# A nanobody at the surface of an AraC-like DNA-binding protein

A surface that mixes charged and nonpolar groups poses an awkward chemical problem. Nonpolar side chains benefit from being covered, while charges and backbone amides pay a price for losing water unless they find a new partner. This site on a bacterial AraC-like DNA-binding protein is such a surface, with helices and loops that carry arginines and a glutamate alongside methionine, leucine and tyrosine.

Target sequence: MLVNLTVPSPGRRWTVQTMAEQAAMSRTTFAFRFKETVGLSPMEYLTRWRMMLAADRLTHSRDSVSEVSLALGYESEKSFSTAFKRVMNCSPRQYSRQRKAGTNNVDVGV

The binder is a 126-residue nanobody with three variable loops, CDR1, CDR2 and CDR3.

Starting sequence: QVQLVESGGGLVQAGGSLRLSCAASGRDFSDYIMGWYRQAPGKQRELVAAISSSGRTKYGDFVKGRFTISRGNAKNTVYLQMNSLSVEDTAVYYCAAHPPGGGSFEEFGEEDIEYWGQGTQVTVSS

Predicted complex (target, then binder):
Amino acid sequence: MLVNLTVPSPGRRWTVQTMAEQAAMSRTTFAFRFKETVGLSPMEYLTRWRMMLAADRLTHSRDSVSEVSLALGYESEKSFSTAFKRVMNCSPRQYSRQRKAGTNNVDVGV
Amino acid sequence: QVQLVESGGGLVQAGGSLRLSCAASGRDFSDYIMGWYRQAPGKQRELVAAISSSGRTKYGDFVKGRFTISRGNAKNTVYLQMNSLSVEDTAVYYCAAHPPGGGSFEEFGEEDIEYWGQGTQVTVSS
């Protein structure tokens, strides 16, 4: 039932629609079954996954918050920062500043 | 404490107009996707209209140009202008708020709504 959320190639992103197609289900059926099994909606699960990727990039690259935001497809840095803060419990700028050895890598996944 | 409070519902004759309002409070909604859903008795709830933080809009197919969603300057108030109403538009109308996230404006679904209003009844008489 659940699909593999690992991105198989660098330029491809999973969406709720492509996850449902991979499972051979309608979006509505997929979302219902996913939430029953995982405990989160597919979009919330993807959001958490994307924020973990963002956190990794903020830790291991010179990219600005603005650059990471755009790379993940957000309309604005504000929208990205709101999502990031909700998932990671701190702002992207605060997270980036805390990327010194031994204090980064917040695991928000299961 | 977050609240979405709808107003403007009521009884209207077919062919008439209503304007629904939704006042959102308890947090900053400026980067949320806001929208309207409706549910008639015994039917599934369906998207009526949505508006992004940047002002992009989309509508359910049944709207056919009759409804217009808009957003107040502070972005905490959302409106639905409903024109040319028919009996088939009779339903409870809900204000809804979808958080900013990883999906595009086209990707969100009802399952991703974070906050719902209590609903306001719209009844269209023939």

All structures and binding effects described here come from computation, not experiment. Residues are numbered sequentially along each chain, without an antibody numbering scheme. Each variant makes one change to the parent sequence, meaning the best design up to that point, and is compared with it.

## Across the binder's three loops

The binder is first modified through S30->I in CDR1, and its predicted affinity holds about steady. A small hydroxyl side chain becomes a branched hydrocarbon. Neither the starting design nor this variant can be placed reliably on the target, so there are no contacts to compare, and S30 stays.

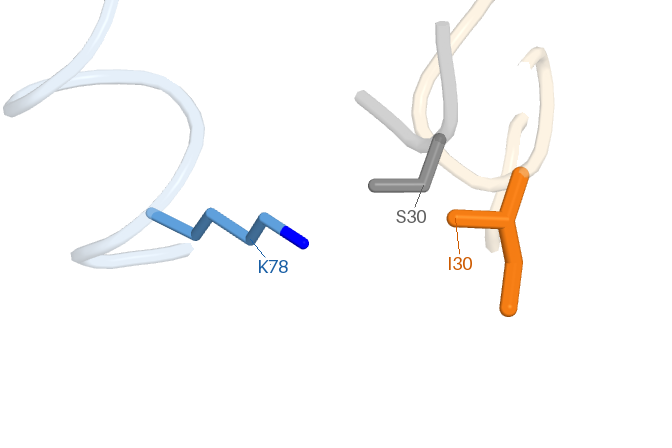
The S30->I change near target K78, with the old side chain in gray, the new one in orange and the target residue in blue. Here and below, any dashes link polar atoms that lie close in one sampled model; a bond that most other predictions lack is treated as absent in the text.

The E107->H variant's computed affinity decreases. This CDR3 change replaces a negative charge with a mostly neutral ring. Losing an acid could matter against an arginine-rich site, but that is only an inference, because the docking is uncertain with either residue. The parent sequence keeps E107.

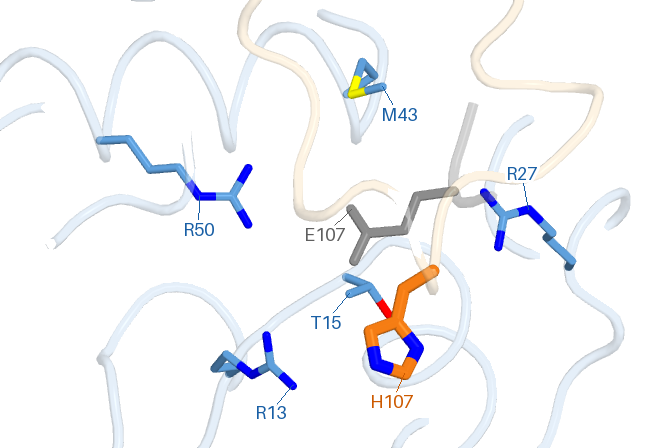
The E107->H change with target R13, T15, R27, M43 and R50.

The E111->W variant should bind the target less avidly than the parent sequence. Here a CDR3 acid gives way to a bulky aromatic group. Without a dependable model of either complex, the effect of lost charge cannot be separated from that of added bulk. E111 is retained.

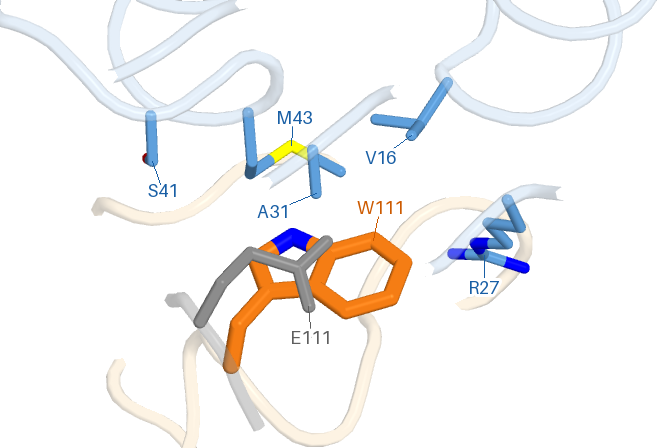
The E111->W change with target V16, R27, A31, S41 and M43.

With S52->E in CDR2, affinity will probably stay about where it is. The side chain grows longer and gains a negative charge, but the binder's position on the target remains unresolved. The change is not carried forward.

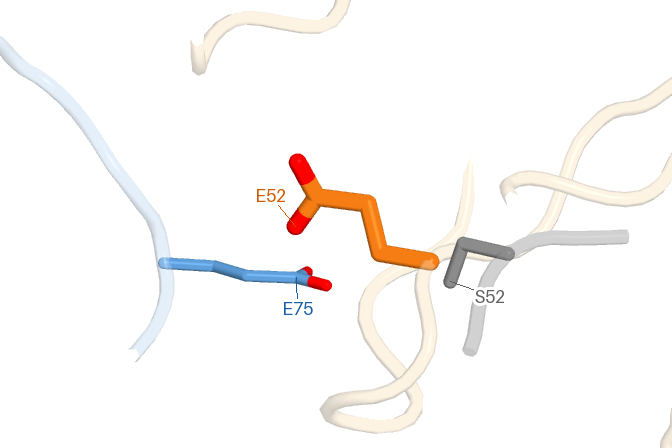
The S52->E change beside target E75.

In the predictions, E106->Y seems inconsequential for binding. Neither version offers trustworthy contacts, although the result suggests that the acids of CDR3 are not equally important, since this one can become an aromatic residue at little apparent cost. E106 stays.

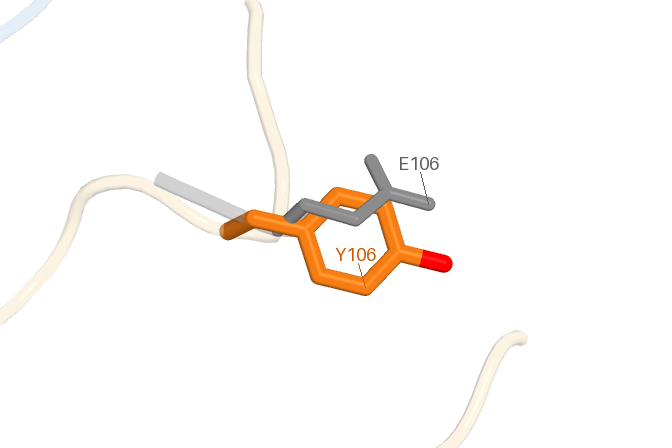
The E106->Y change, with no target residue near enough to be drawn.

Introduced into CDR3, F108->Y is expected to be neutral for binding. Tyrosine keeps the aromatic ring and adds a hydroxyl, but the models are too uncertain to assign a partner to either side chain. F108 remains.

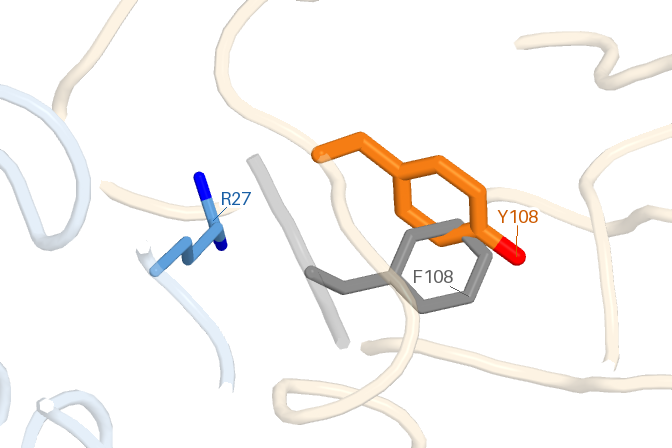
The F108->Y change near target R27.

When CDR2 is modified through S54->H, modelled affinity is essentially unchanged. Both residues can form hydrogen bonds, with histidine reaching farther, yet neither gives a well-defined complex. The starting design is still the parent sequence.

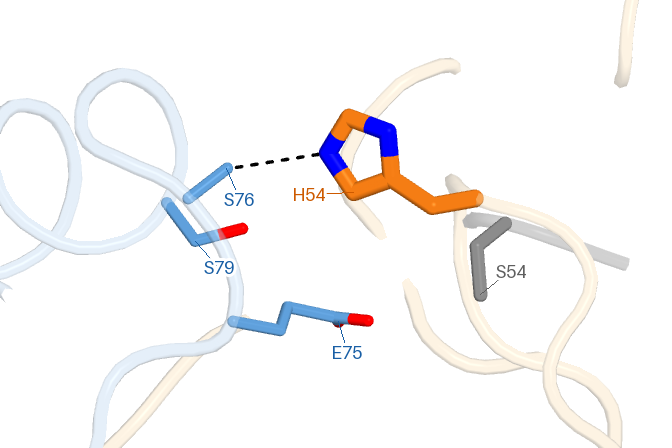
The S54->H change with target E75, S76 and S79.

## The glycine-rich part of CDR3 and the neighboring loops

The G103->L variant's predicted affinity increases. With glycine at this CDR3 position the binder has no reliable placement, whereas with leucine it settles onto the target. L103 rests against target R13, R50, L72, G73 and Y74.

Leucine can cover nonpolar surface, including the hydrocarbon stems of arginines. Replacing glycine also narrows the range of backbone shapes open to a loop, so the gain may come from packing, reduced flexibility or both. This variant becomes the parent sequence.

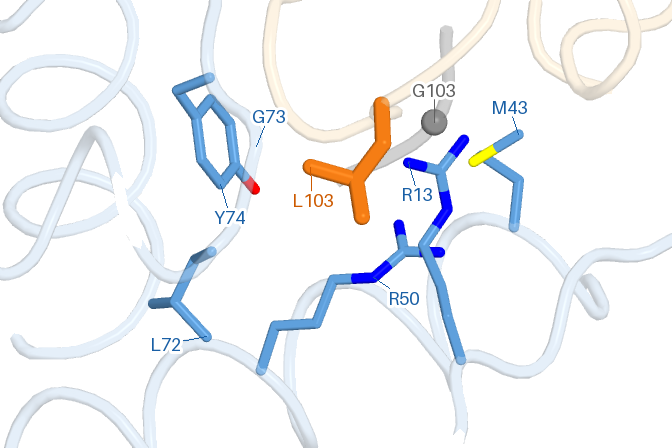
The G103->L change among target R13, M43, R50, L72, G73 and Y74.

The P100->E variant is expected to bind less tightly than the parent sequence. In CDR3, P100 lies against target T82, and its backbone forms a hydrogen bond with target R86. With glutamate, the complex is no longer well defined. The proline ring plausibly holds the backbone in a shape that supports these contacts, and P100 is kept.

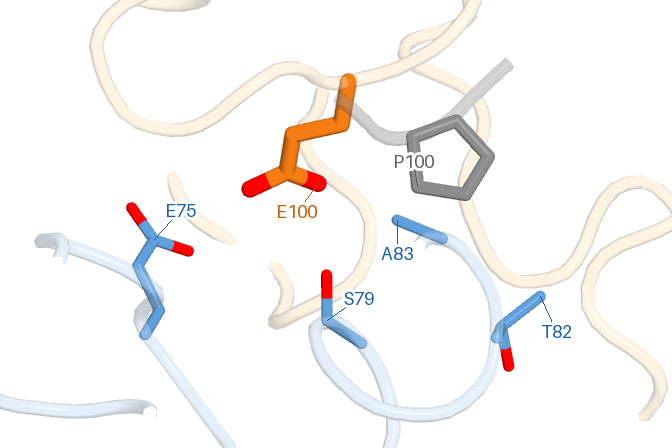
The P100->E change with target E75, S79, T82 and A83.

If S54->H is made in the current parent sequence, affinity will probably stay put. Serine and histidine each only graze target E75. Position 54 appears to sit at the rim of the interface in this arrangement, where a larger polar group has room but little to gain. S54 stays.

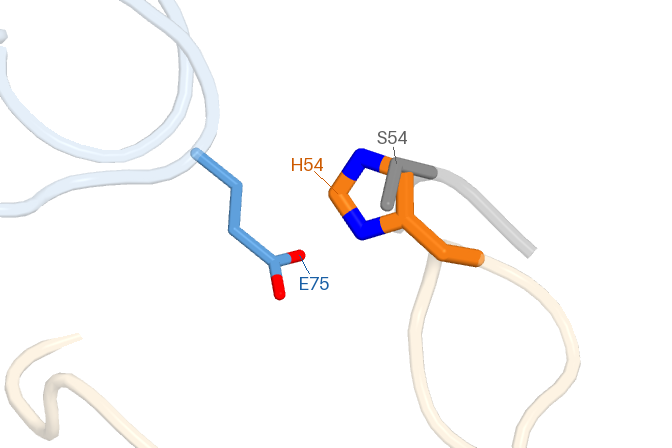
The S54->H change beside target E75.

Placed in the parent sequence, L103->E seems to make little difference to computed binding. Leucine's broad contact with target R13, R50, L72, G73 and Y74 narrows to R50, which glutamate both touches and engages in a salt bridge, a close pairing of opposite charges.

Other contacts rearrange too. Binder D31 and P100 come to rest on target S79, and the backbone of binder G102 gains a hydrogen bond to target Y74, while binder G101 loses its backbone bonds to target T47 and Y74. These gains and losses may roughly cancel, which suggests that position 103 need not be nonpolar in this arrangement. The parent sequence keeps L103.

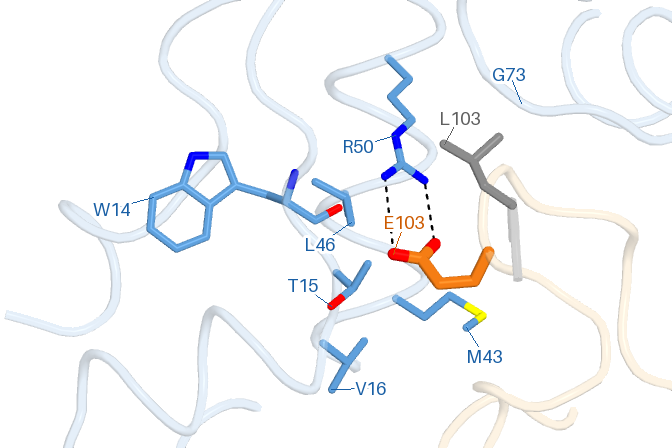
The L103->E change with target residues including M43, L46, R50 and G73.

Introduced into CDR1, D31->L is a predicted setback for binding. The aspartate sits against target K78 and T82 and forms a hydrogen bond with T82, but the leucine variant cannot be docked with confidence. Leucine's side chain cannot make that bond and probably suits the neighborhood of a lysine less well than an acid does. D31 is retained.

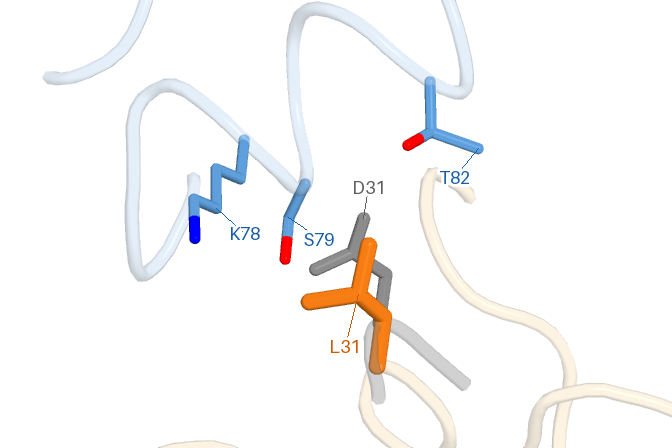
The D31->L change with target K78, S79 and T82.

## CDR3 positions 102 to 104

The binder is next modified through S104->P, and its predicted affinity rises sharply. Serine makes no consistent contact with the target, whereas proline lies against target G73 and Y74, and the binder shifts its position.

In the new arrangement, the backbones of binder G101 and G102 form hydrogen bonds with target R86 and Y74, respectively, and binder L103 reaches target M43. Hydrogen bonds are lost from binder S30 to target K78, from binder D31 to target T82, and from the binder's G101 backbone to target T47. Proline offers a compact nonpolar ring and restricts the backbone, so it may both cover the target's loop and preorganize CDR3. Because the binder moves, the gain cannot be assigned to any single contact. P104 joins L103 in the parent sequence.

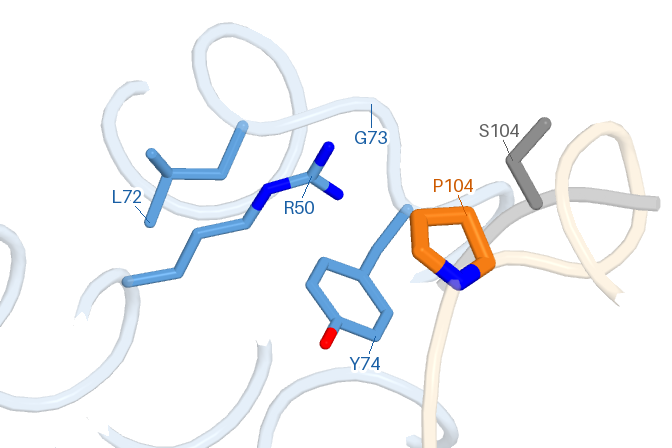
The S104->P change with target R50, L72, G73 and Y74, with the old binder superimposed on the new pose.

The L103->F variant's modelled affinity decreases steeply. In the shifted complex, leucine nestles against target M43 and L46, while phenylalanine touches only M43. Both side chains are hydrophobic, so shape is the likely issue: a broad, rigid ring may not fit where the smaller, branched leucine does. L103 stays.

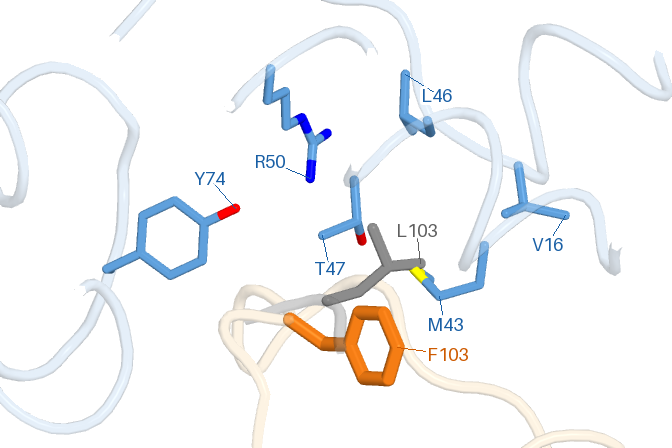
The L103->F change among target V16, M43, L46, T47, R50 and Y74.

The G102->A variant should bind far less avidly than the parent sequence. The glycine's backbone forms a hydrogen bond with target Y74, and with alanine the binder loses its well-defined placement. Alanine has the same backbone bonding groups, so its added methyl probably either crowds the interface or disfavors a bend that glycine adopts easily. G102 is kept.

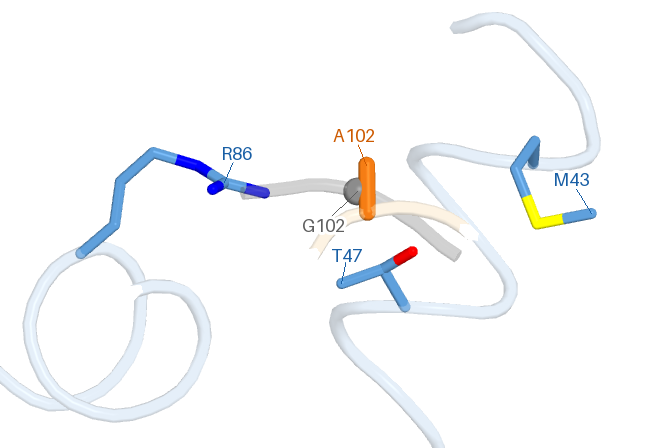
The G102->A change with target M43, T47 and R86.

## Charged side chains in CDR2 and CDR3

With R56->S in CDR2, affinity for the target will probably increase. Arginine forms a salt bridge with target E75, and serine replaces it with a hydrogen bond to the same residue.

The contacts alone do not explain the gain. One possibility is that immobilizing a long, flexible arginine costs more than its salt bridge returns, and another is that shedding positive charge helps near an arginine-rich site. S56 is carried into the parent sequence.

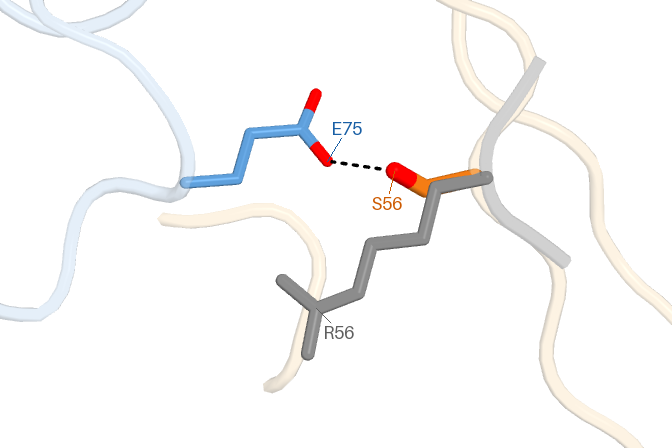
The R56->S change beside target E75.

By prediction, E111->Q seems unfavorable to binding. This CDR3 glutamate lies against target R27 and A31 and forms a salt bridge with R27. Glutamine still touches R27 and makes a hydrogen bond to it, but gives up the charge pairing and the A31 contact.

Binder D112 picks up a salt bridge with target R27, apparently without making up the difference. Glutamine is nearly the size of glutamate, so the result points to a need for negative charge at position 111, consistent with the earlier tryptophan variant. E111 remains.

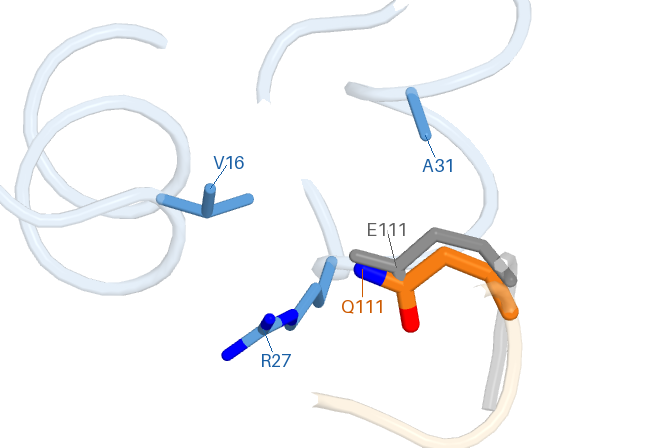
The E111->Q change with target V16, R27 and A31.

## The interface as a whole

The best design of the series combines R56->S, G103->L and S104->P. It is predicted to bind far better than the starting design, with moderate confidence in the modelled interface.

Final sequence: QVQLVESGGGLVQAGGSLRLSCAASGRDFSDYIMGWYRQAPGKQRELVAAISSSGSTKYGDFVKGRFTISRGNAKNTVYLQMNSLSVEDTAVYYCAAHPPGGLPFEEFGEEDIEYWGQGTQVTVSS

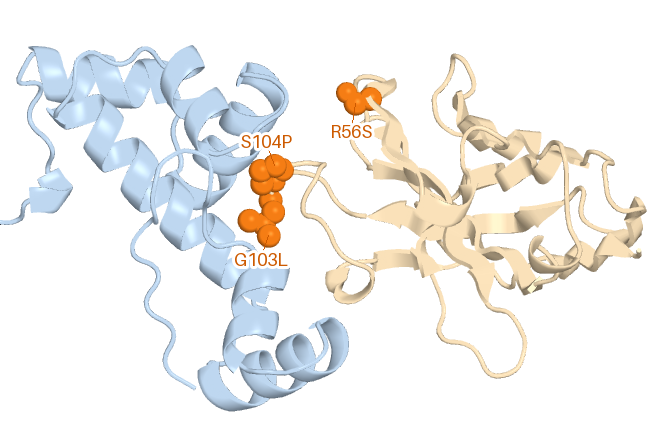
The whole final complex, with the target in pale blue, the binder in pale orange and the side chains that differ from the start as orange spheres.

The predictions favor a CDR3 that fits closely against the target through both backbone and side chains. Binder G101 and G102 supply backbone hydrogen bonds to target R86 and Y74, respectively. A leucine at 103 covers target M43, L46 and T47 and bonds to T47 through its backbone, while a proline at 104 rests on target G73 and Y74.

Around this core, the models favor acids facing the target's arginines. Binder E107 forms salt bridges with target R13 and R50, touches T15 and makes a backbone hydrogen bond to R27. Binder E111 pairs with target R27 and contacts A31, and binder D112 lies against target M43. In CDR2, small hydroxyl side chains suffice, with S52, S54 and S56 all hydrogen bonding to target E75, and serine is preferred over arginine at 56.

The predictions argue most strongly against adding even a methyl at binder position 102 or placing phenylalanine at 103. They also discourage removing the negative charge at 107 or 111 and, on evidence from before the binder shifts, exchanging P100 for an acid or D31 for a nonpolar residue. What they favor overall is a compact glycine, leucine and proline core, supported by well-placed acids and short hydrogen-bonding side chains.